Scientist: The target is a bacterial MmcQ/YjbR family DNA-binding protein, with this sequence: MRSPIARLRRLCLSLPGAWEKVSHGEPTFWTGRKMFASFANAANHHGAGRHAVWCKATPVTQDLLLARSPARYFRPPYVGASGWIGIYLDSDPDWDEVAERLVHAHELAATKKRR

The starting binder is this nanobody: QVQLQESGGGLVMTGGSLRLSCAVSGRSLSLYAIAWFRQAPGKEREFVSGMFWLGGNTYSADSVKDRFTISRDKTKNTVYLQMNSLKPEDTAVYYCAADGGDDPVISTDTSAYDYWGQGTQVTVSS

A model of the two together, with the target as the first chain:
């Protein structure tokens, strides 16, 4: 019924101060001047034909999630070296788990000094 | 499936306060907006206040925004409506409802809400 991008948009934009901008043809989600998530369209990215979201995390979290759930989590290109995670959104993911990852991504993006 | 059960209604004097509770259960609650609607005798249901479960962003009708506050406690899976400075015009059956749609704003339209509680009566006397 509902597409992954529509669900992702609701989750990201429900977070305090979150806003959306299209970057390279894909929705990206920001708080202040920091991106915390980016949609990765199945047709336009290296996700093997699968929709995904890239979201900010830490190297420790990245290692844990990839080891625990390698069918769902991956290291995205470019930002993966900085500890970001990719989450596949196909096959009806656990949206509470996706939401938890997005909350943490938003918190990481918001914790830098504002002033 | 989302199930909703309201509680906390009752009789209260003009100027008084009351807190309604909505116990929420179901899967993927993070996708939902939860809202309060009310229906006075002879009138249609009207939007009161709503919030996203996940991020907690809220929206309230102009008529109540200075007096009513919506909130939630994720550990209790409960949404609250704190109603202050109550007026006789606030007398109604109050319903909580859940919208699992894809709109990134709180809808004020009853048709957007897929799941409804049974309602709780609030009566404000002079």

How does it sit?

Colleague: Its three binding loops cover a largely helical patch. In CDR1, S28 and S30 hydrogen-bond to the target's D96, while L31 lies against the target's R7, L11 and W95. In CDR2, L54 fills a hydrophobic patch. CDR3 gathers around the target's R10, which forms a salt bridge with the binder's D99. Numbering is sequential along each chain, not an antibody scheme. Every structure and outcome here is a computed prediction rather than a measurement.

Scientist: What happens with S28T, L31T and G100E together?

Colleague: That mutant is strongly disfavored by the calculation. It yields no reliable placement on the target, so its contacts can't be read and no single mutation can be blamed. The start remains the working design.

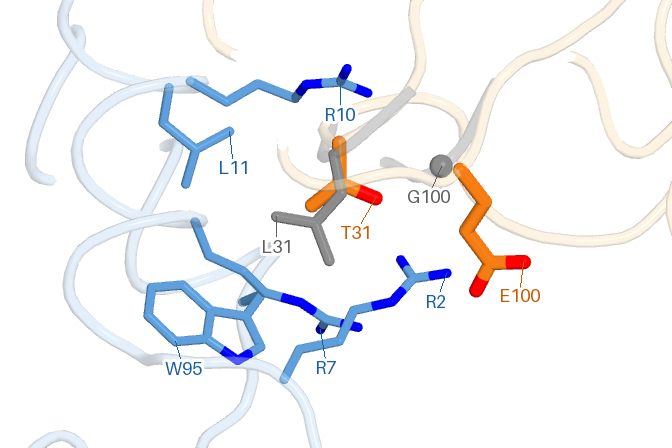
L31T and G100E near the target's R2, R7, R10, L11 and W95, with old side chains gray, new ones orange and target residues blue. Here and below, any dashes link polar atoms that lie close in one sampled model; only those that persist from model to model count as bonds in the text.

Scientist: And S28Y alone?

Colleague: The calculation favors it, and it becomes the working design. Serine offered a backbone hydrogen bond to the target's D96, whereas tyrosine rests against both W95 and D96, probably burying more surface. The binder's D102 also gains a salt bridge to the target's R2, though some contacts fade, including that of the binder's L31 with W95.

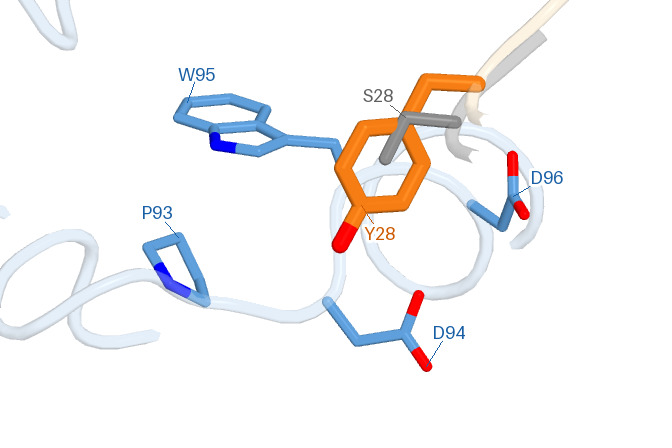
S28Y beside the target's P93, D94, W95 and D96.

Scientist: What about Y28V, L31R and G100Q?

Colleague: Together they are heavily disfavored. Valine loses the ring's contacts with the target's W95 and D96. Arginine gives up the target's L11 and brings a positive charge near its R7. Glutamine only brushes the target's R2, where glycine made a backbone hydrogen bond. Any of these could contribute.

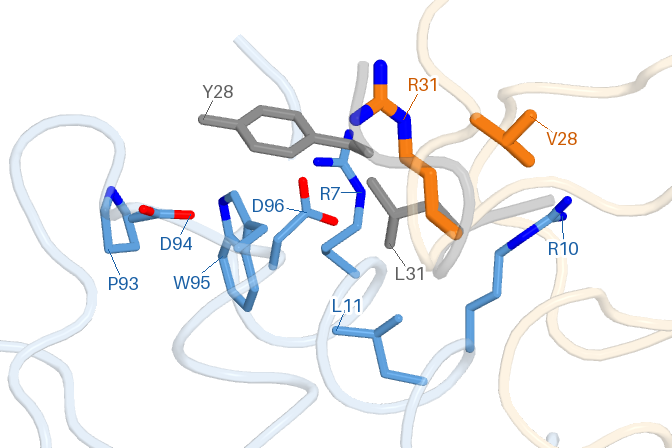
L31R and Y28V with the target's R7, R10, L11, W95 and D96.

Scientist: How does L31T fare by itself?

Colleague: It is strongly disfavored. Threonine keeps the backbone hydrogen bond to the target's R10 but no longer reaches R7 or L11. The shorter, more polar side chain apparently leaves a nonpolar space unfilled.

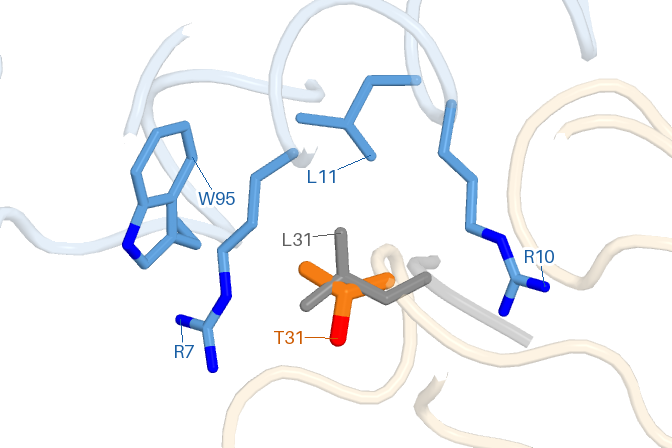
L31T among the target's R7, R10, L11 and W95.

Scientist: And a larger residue, L31Y?

Colleague: The calculation disfavors that by a wide margin too. Tyrosine lies against the target's R7, R10 and L11, but the backbone hydrogen bond to R10 disappears. The ring may displace the loop, so filling the space seems insufficient.

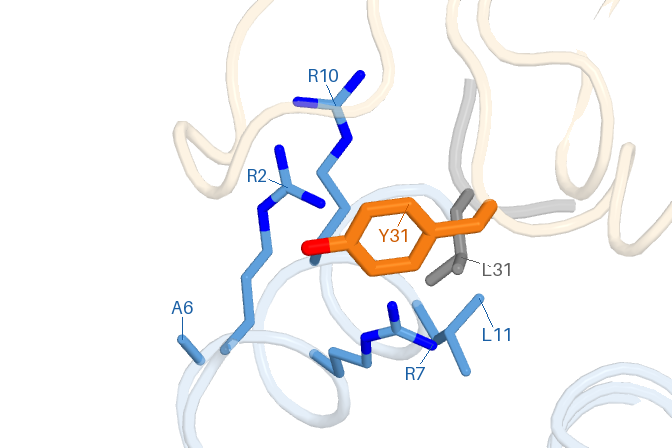
L31Y with the target's R2, A6, R7, R10 and L11.

Scientist: What does G100K do in CDR3?

Colleague: It is disfavored. The backbone hydrogen bond to the target's R2 survives, but lysine puts its positive charge near the target's R7. Repulsion plausibly outweighs the contacts regained elsewhere.

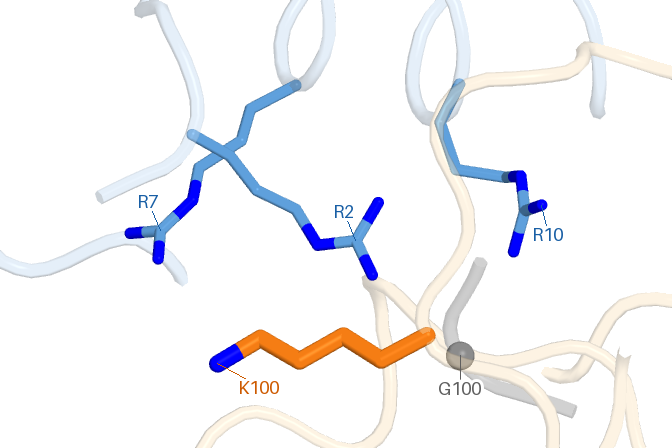
G100K near the target's R2, R7 and R10.

Scientist: Back in CDR1, what about Y32E?

Colleague: That mutant is strongly disfavored, with no dependable binding arrangement predicted. The tyrosine only grazes the target's R10, so its contacts don't explain this. It may support the binder's own loops.

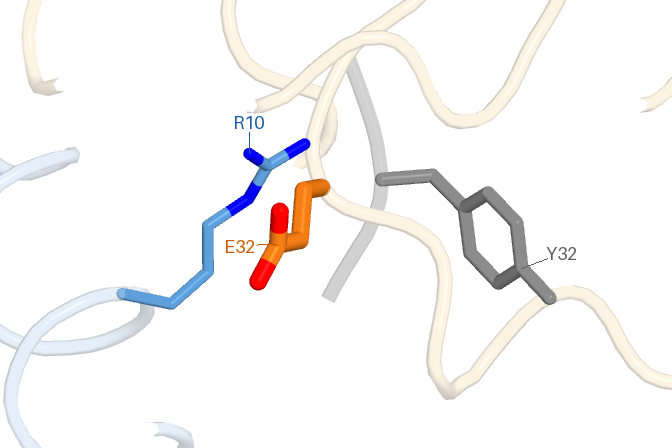
Y32E, overlaid on the earlier design's pose, beside the target's R10.

Scientist: And L54E in CDR2?

Colleague: It is sharply disfavored, and the calculation can't settle on a complex. Leucine nestles among the target's L11, L15, A99 and V103. A carboxylate there would presumably shed its water without finding a compensating charge.

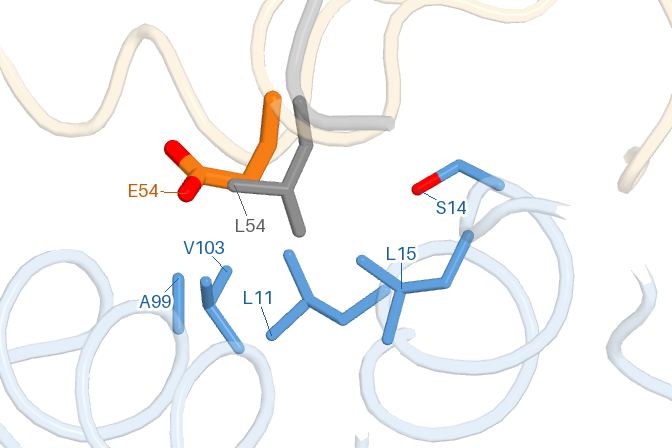
L54E with the target's L11, S14, L15, A99 and V103.

Scientist: How about L31I?

Colleague: It is disfavored, though less than threonine or tyrosine. Isoleucine keeps the target's R7 and the backbone hydrogen bond to R10, and touches W95, but loses L11. It is as hydrophobic as leucine and branches closer to the backbone, which suggests that shape matters here.

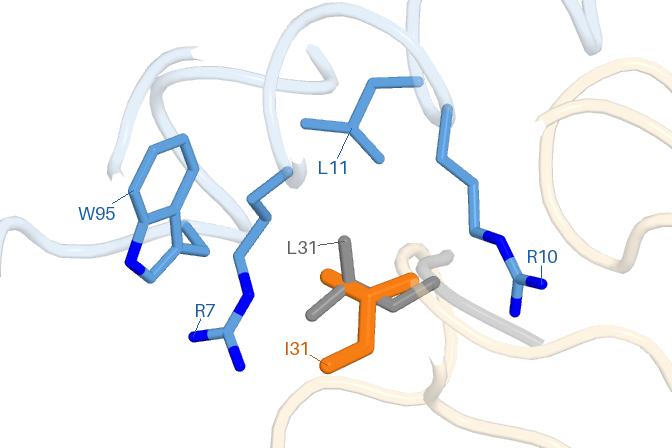
L31I among the target's R7, R10, L11 and W95.

Scientist: What comes of S30V, G100A and D103R?

Colleague: The combination is favored by the calculation, and all three join Y28 in the working design. Valine sits against the target's L11 and A99, which serine only skimmed. Alanine preserves the backbone hydrogen bond to the target's R2, while arginine loses the one aspartate made to R10. The binder's D99 regains its salt bridge with R10, and its D102 switches from R2 to the target's R9. Added hydrophobic contact is a plausible benefit, but the credit can't be divided.

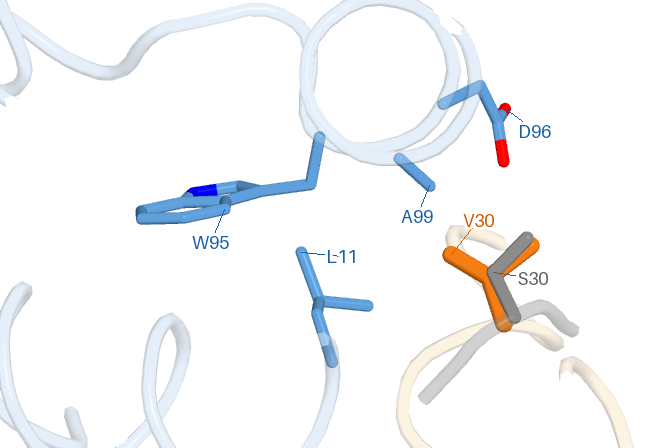
S30V with the target's L11, W95, D96 and A99.

Scientist: What about L54I?

Colleague: The calculation disfavors it. Isoleucine touches the same hydrophobic target residues as leucine, plus S14, so the local contacts offer little explanation. Farther away, the binder's D102 loses its salt bridge to the target's R9, perhaps because the different branching shifts the fit.

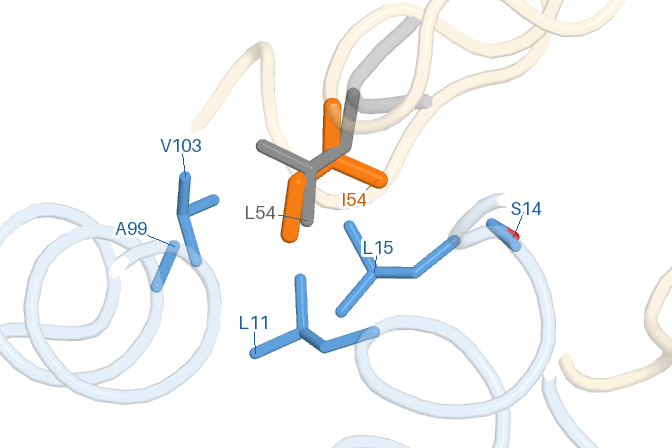
L54I with the target's L11, S14, L15, A99 and V103.

Scientist: And V105E, in CDR3?

Colleague: This mutant is favored and becomes the working design. Neither valine nor glutamate makes lasting contact with the target, so the contacts don't account for it. A negative charge might complement this arginine-rich face from a distance, but that is conjecture.

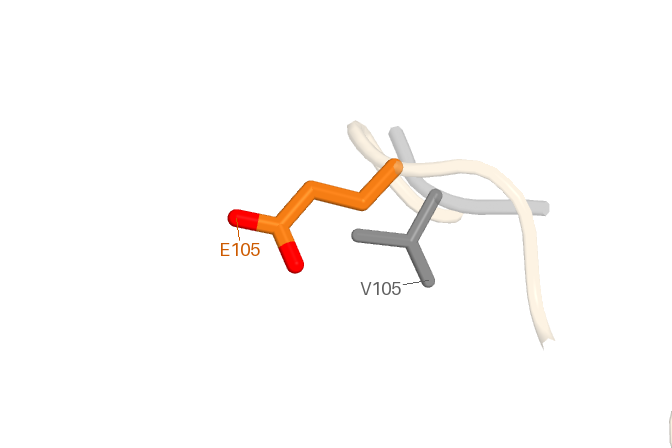
V105E, with no target residue close enough to be drawn.

Scientist: What does Y28D do?

Colleague: It is strongly disfavored. The ring's contacts with the target's D94, W95 and D96 vanish, and aspartate puts a negative charge near D96. Lost surface and repulsion probably both count. The binder's D102 also lets go of the target's R9.

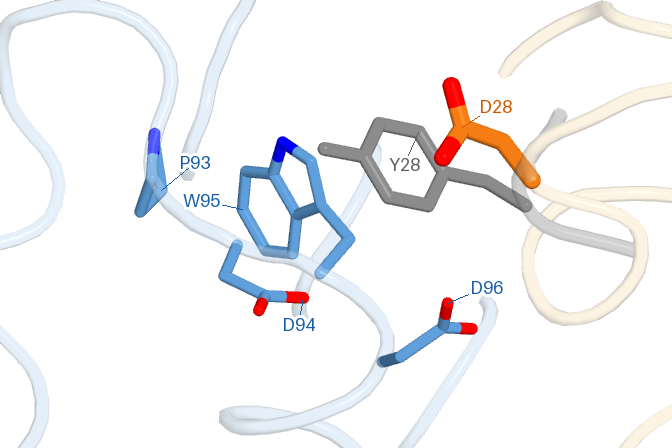
Y28D beside the target's P93, D94, W95 and D96.

Scientist: And R103P in the binder?

Colleague: The calculation comes out heavily against it. Both residues make only glancing contact with the target's R10, so the cause is probably indirect. Proline restricts the backbone and may reshape CDR3. Consistent with that, the neighboring D102 loses side-chain contact with the target's R9.

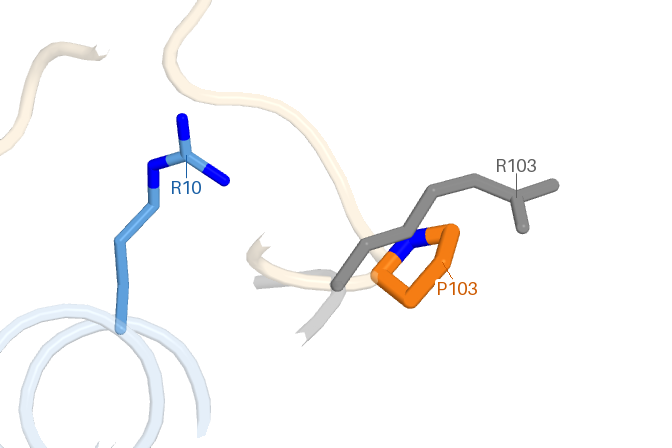
R103P near the target's R10.

Scientist: How does Y28F compare?

Colleague: It is neither favored nor disfavored, and tyrosine stays. Phenylalanine covers the same target residues, D94, W95 and D96. That suggests the ring does the work and the hydroxyl adds little.

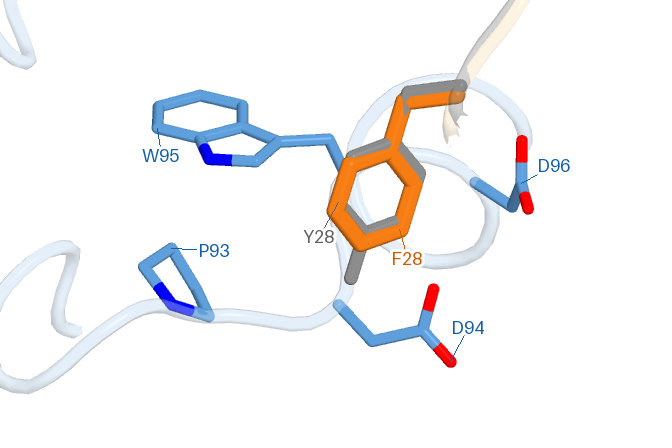
Y28F beside the target's P93, D94, W95 and D96.

Scientist: What about the binder's D99S?

Colleague: It is strongly disfavored, and no trustworthy pose emerges. Aspartate holds the target's R10 through a salt bridge and a backbone hydrogen bond. Serine can't supply the charge, so that pairing looks like an anchor.

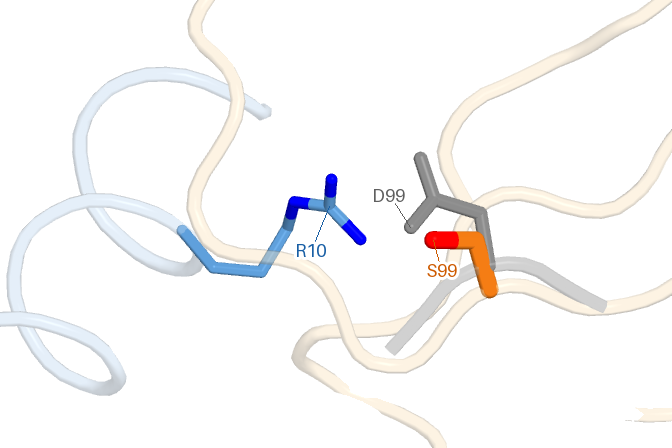
D99S with the target's R10.

Scientist: And G101R?

Colleague: The calculation disfavors it by a large margin. The backbone hydrogen bond to the target's R10 remains, but the binder's L31, D102 and P104 slip away from the target's W95, R9 and L13, respectively. The loop may need glycine's small size or flexibility here.

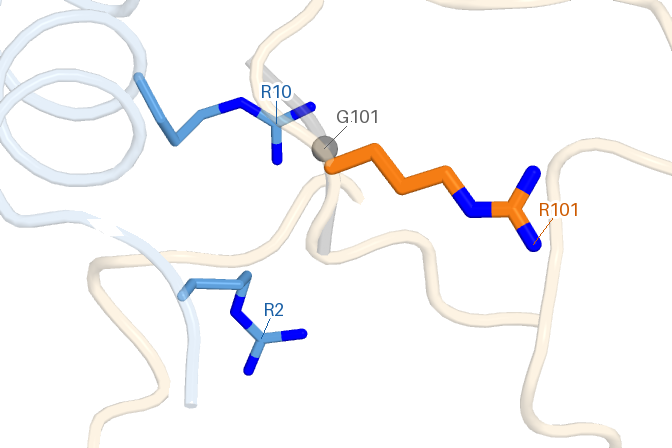
G101R near the target's R2 and R10.

Scientist: What happens with L31F, F52L and A100Y?

Colleague: The mutant is disfavored. F31 keeps leucine's contacts and also leans on the target's R10. L52 retains the target's S14 but loses R10. Y100 lies against the target's R2 and R10 in place of alanine's backbone hydrogen bond to R2. Meanwhile the binder's D99 loses its salt bridge. The new rings may crowd R10, but the mutations can't be judged separately.

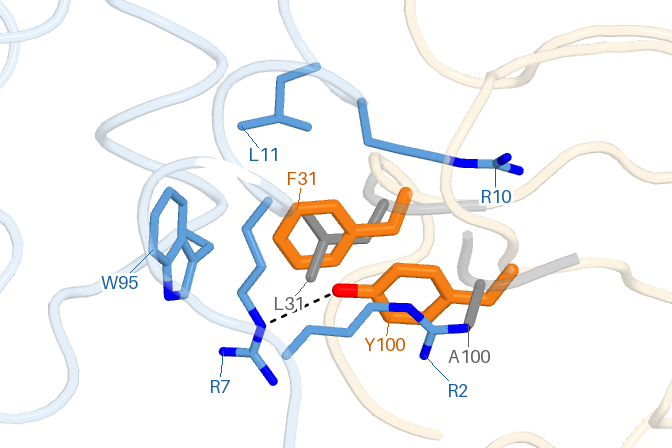
L31F and A100Y with the target's R2, R7, R10, L11 and W95.

Scientist: Which design comes out best overall?

Colleague: The one carrying S28Y, S30V, G100A, D103R and V105E. The calculation strongly favors it over the start and predicts its interface with confidence. Its sequence is: QVQLQESGGGLVMTGGSLRLSCAVSGRYLVLYAIAWFRQAPGKEREFVSGMFWLGGNTYSADSVKDRFTISRDKTKNTVYLQMNSLKPEDTAVYYCAADAGDRPEISTDTSAYDYWGQGTQVTVSS

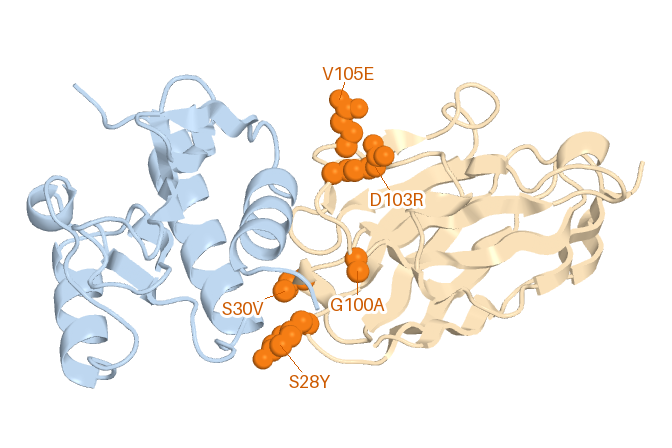
The whole final complex, with the target pale blue, the binder pale orange and side chains that differ from the start as orange spheres.

Scientist: So what does this target want from a binder?

Colleague: The predictions favor hydrophobic side chains of the right shape beside acidic partners for the target's arginines. Binder position 28 does best with an aromatic ring, tyrosine or phenylalanine, over the target's D94, W95 and D96. Leucine is preferred at binder positions 31 and 54, both against the target's L11, and even isoleucine falls short. Valine at 30 joins that patch, though its contribution is never isolated.

The target's R10 is the polar hub, held by the binder's D99 side chain and by backbone hydrogen bonds from L31, D99 and G101, with F52 alongside. In the best design, the binder's D102 pairs with the target's R9, and its D114 with R2. The predictions also favor keeping binder positions 100 and 101 small, retaining Y32 and placing glutamate at 105, the last two for reasons the contacts don't reveal.

They disfavor negative charge in the hydrophobic patch or beside the target's D96, positive charge near its R7, removal of the binder's D99 carboxylate, and proline at binder position 103.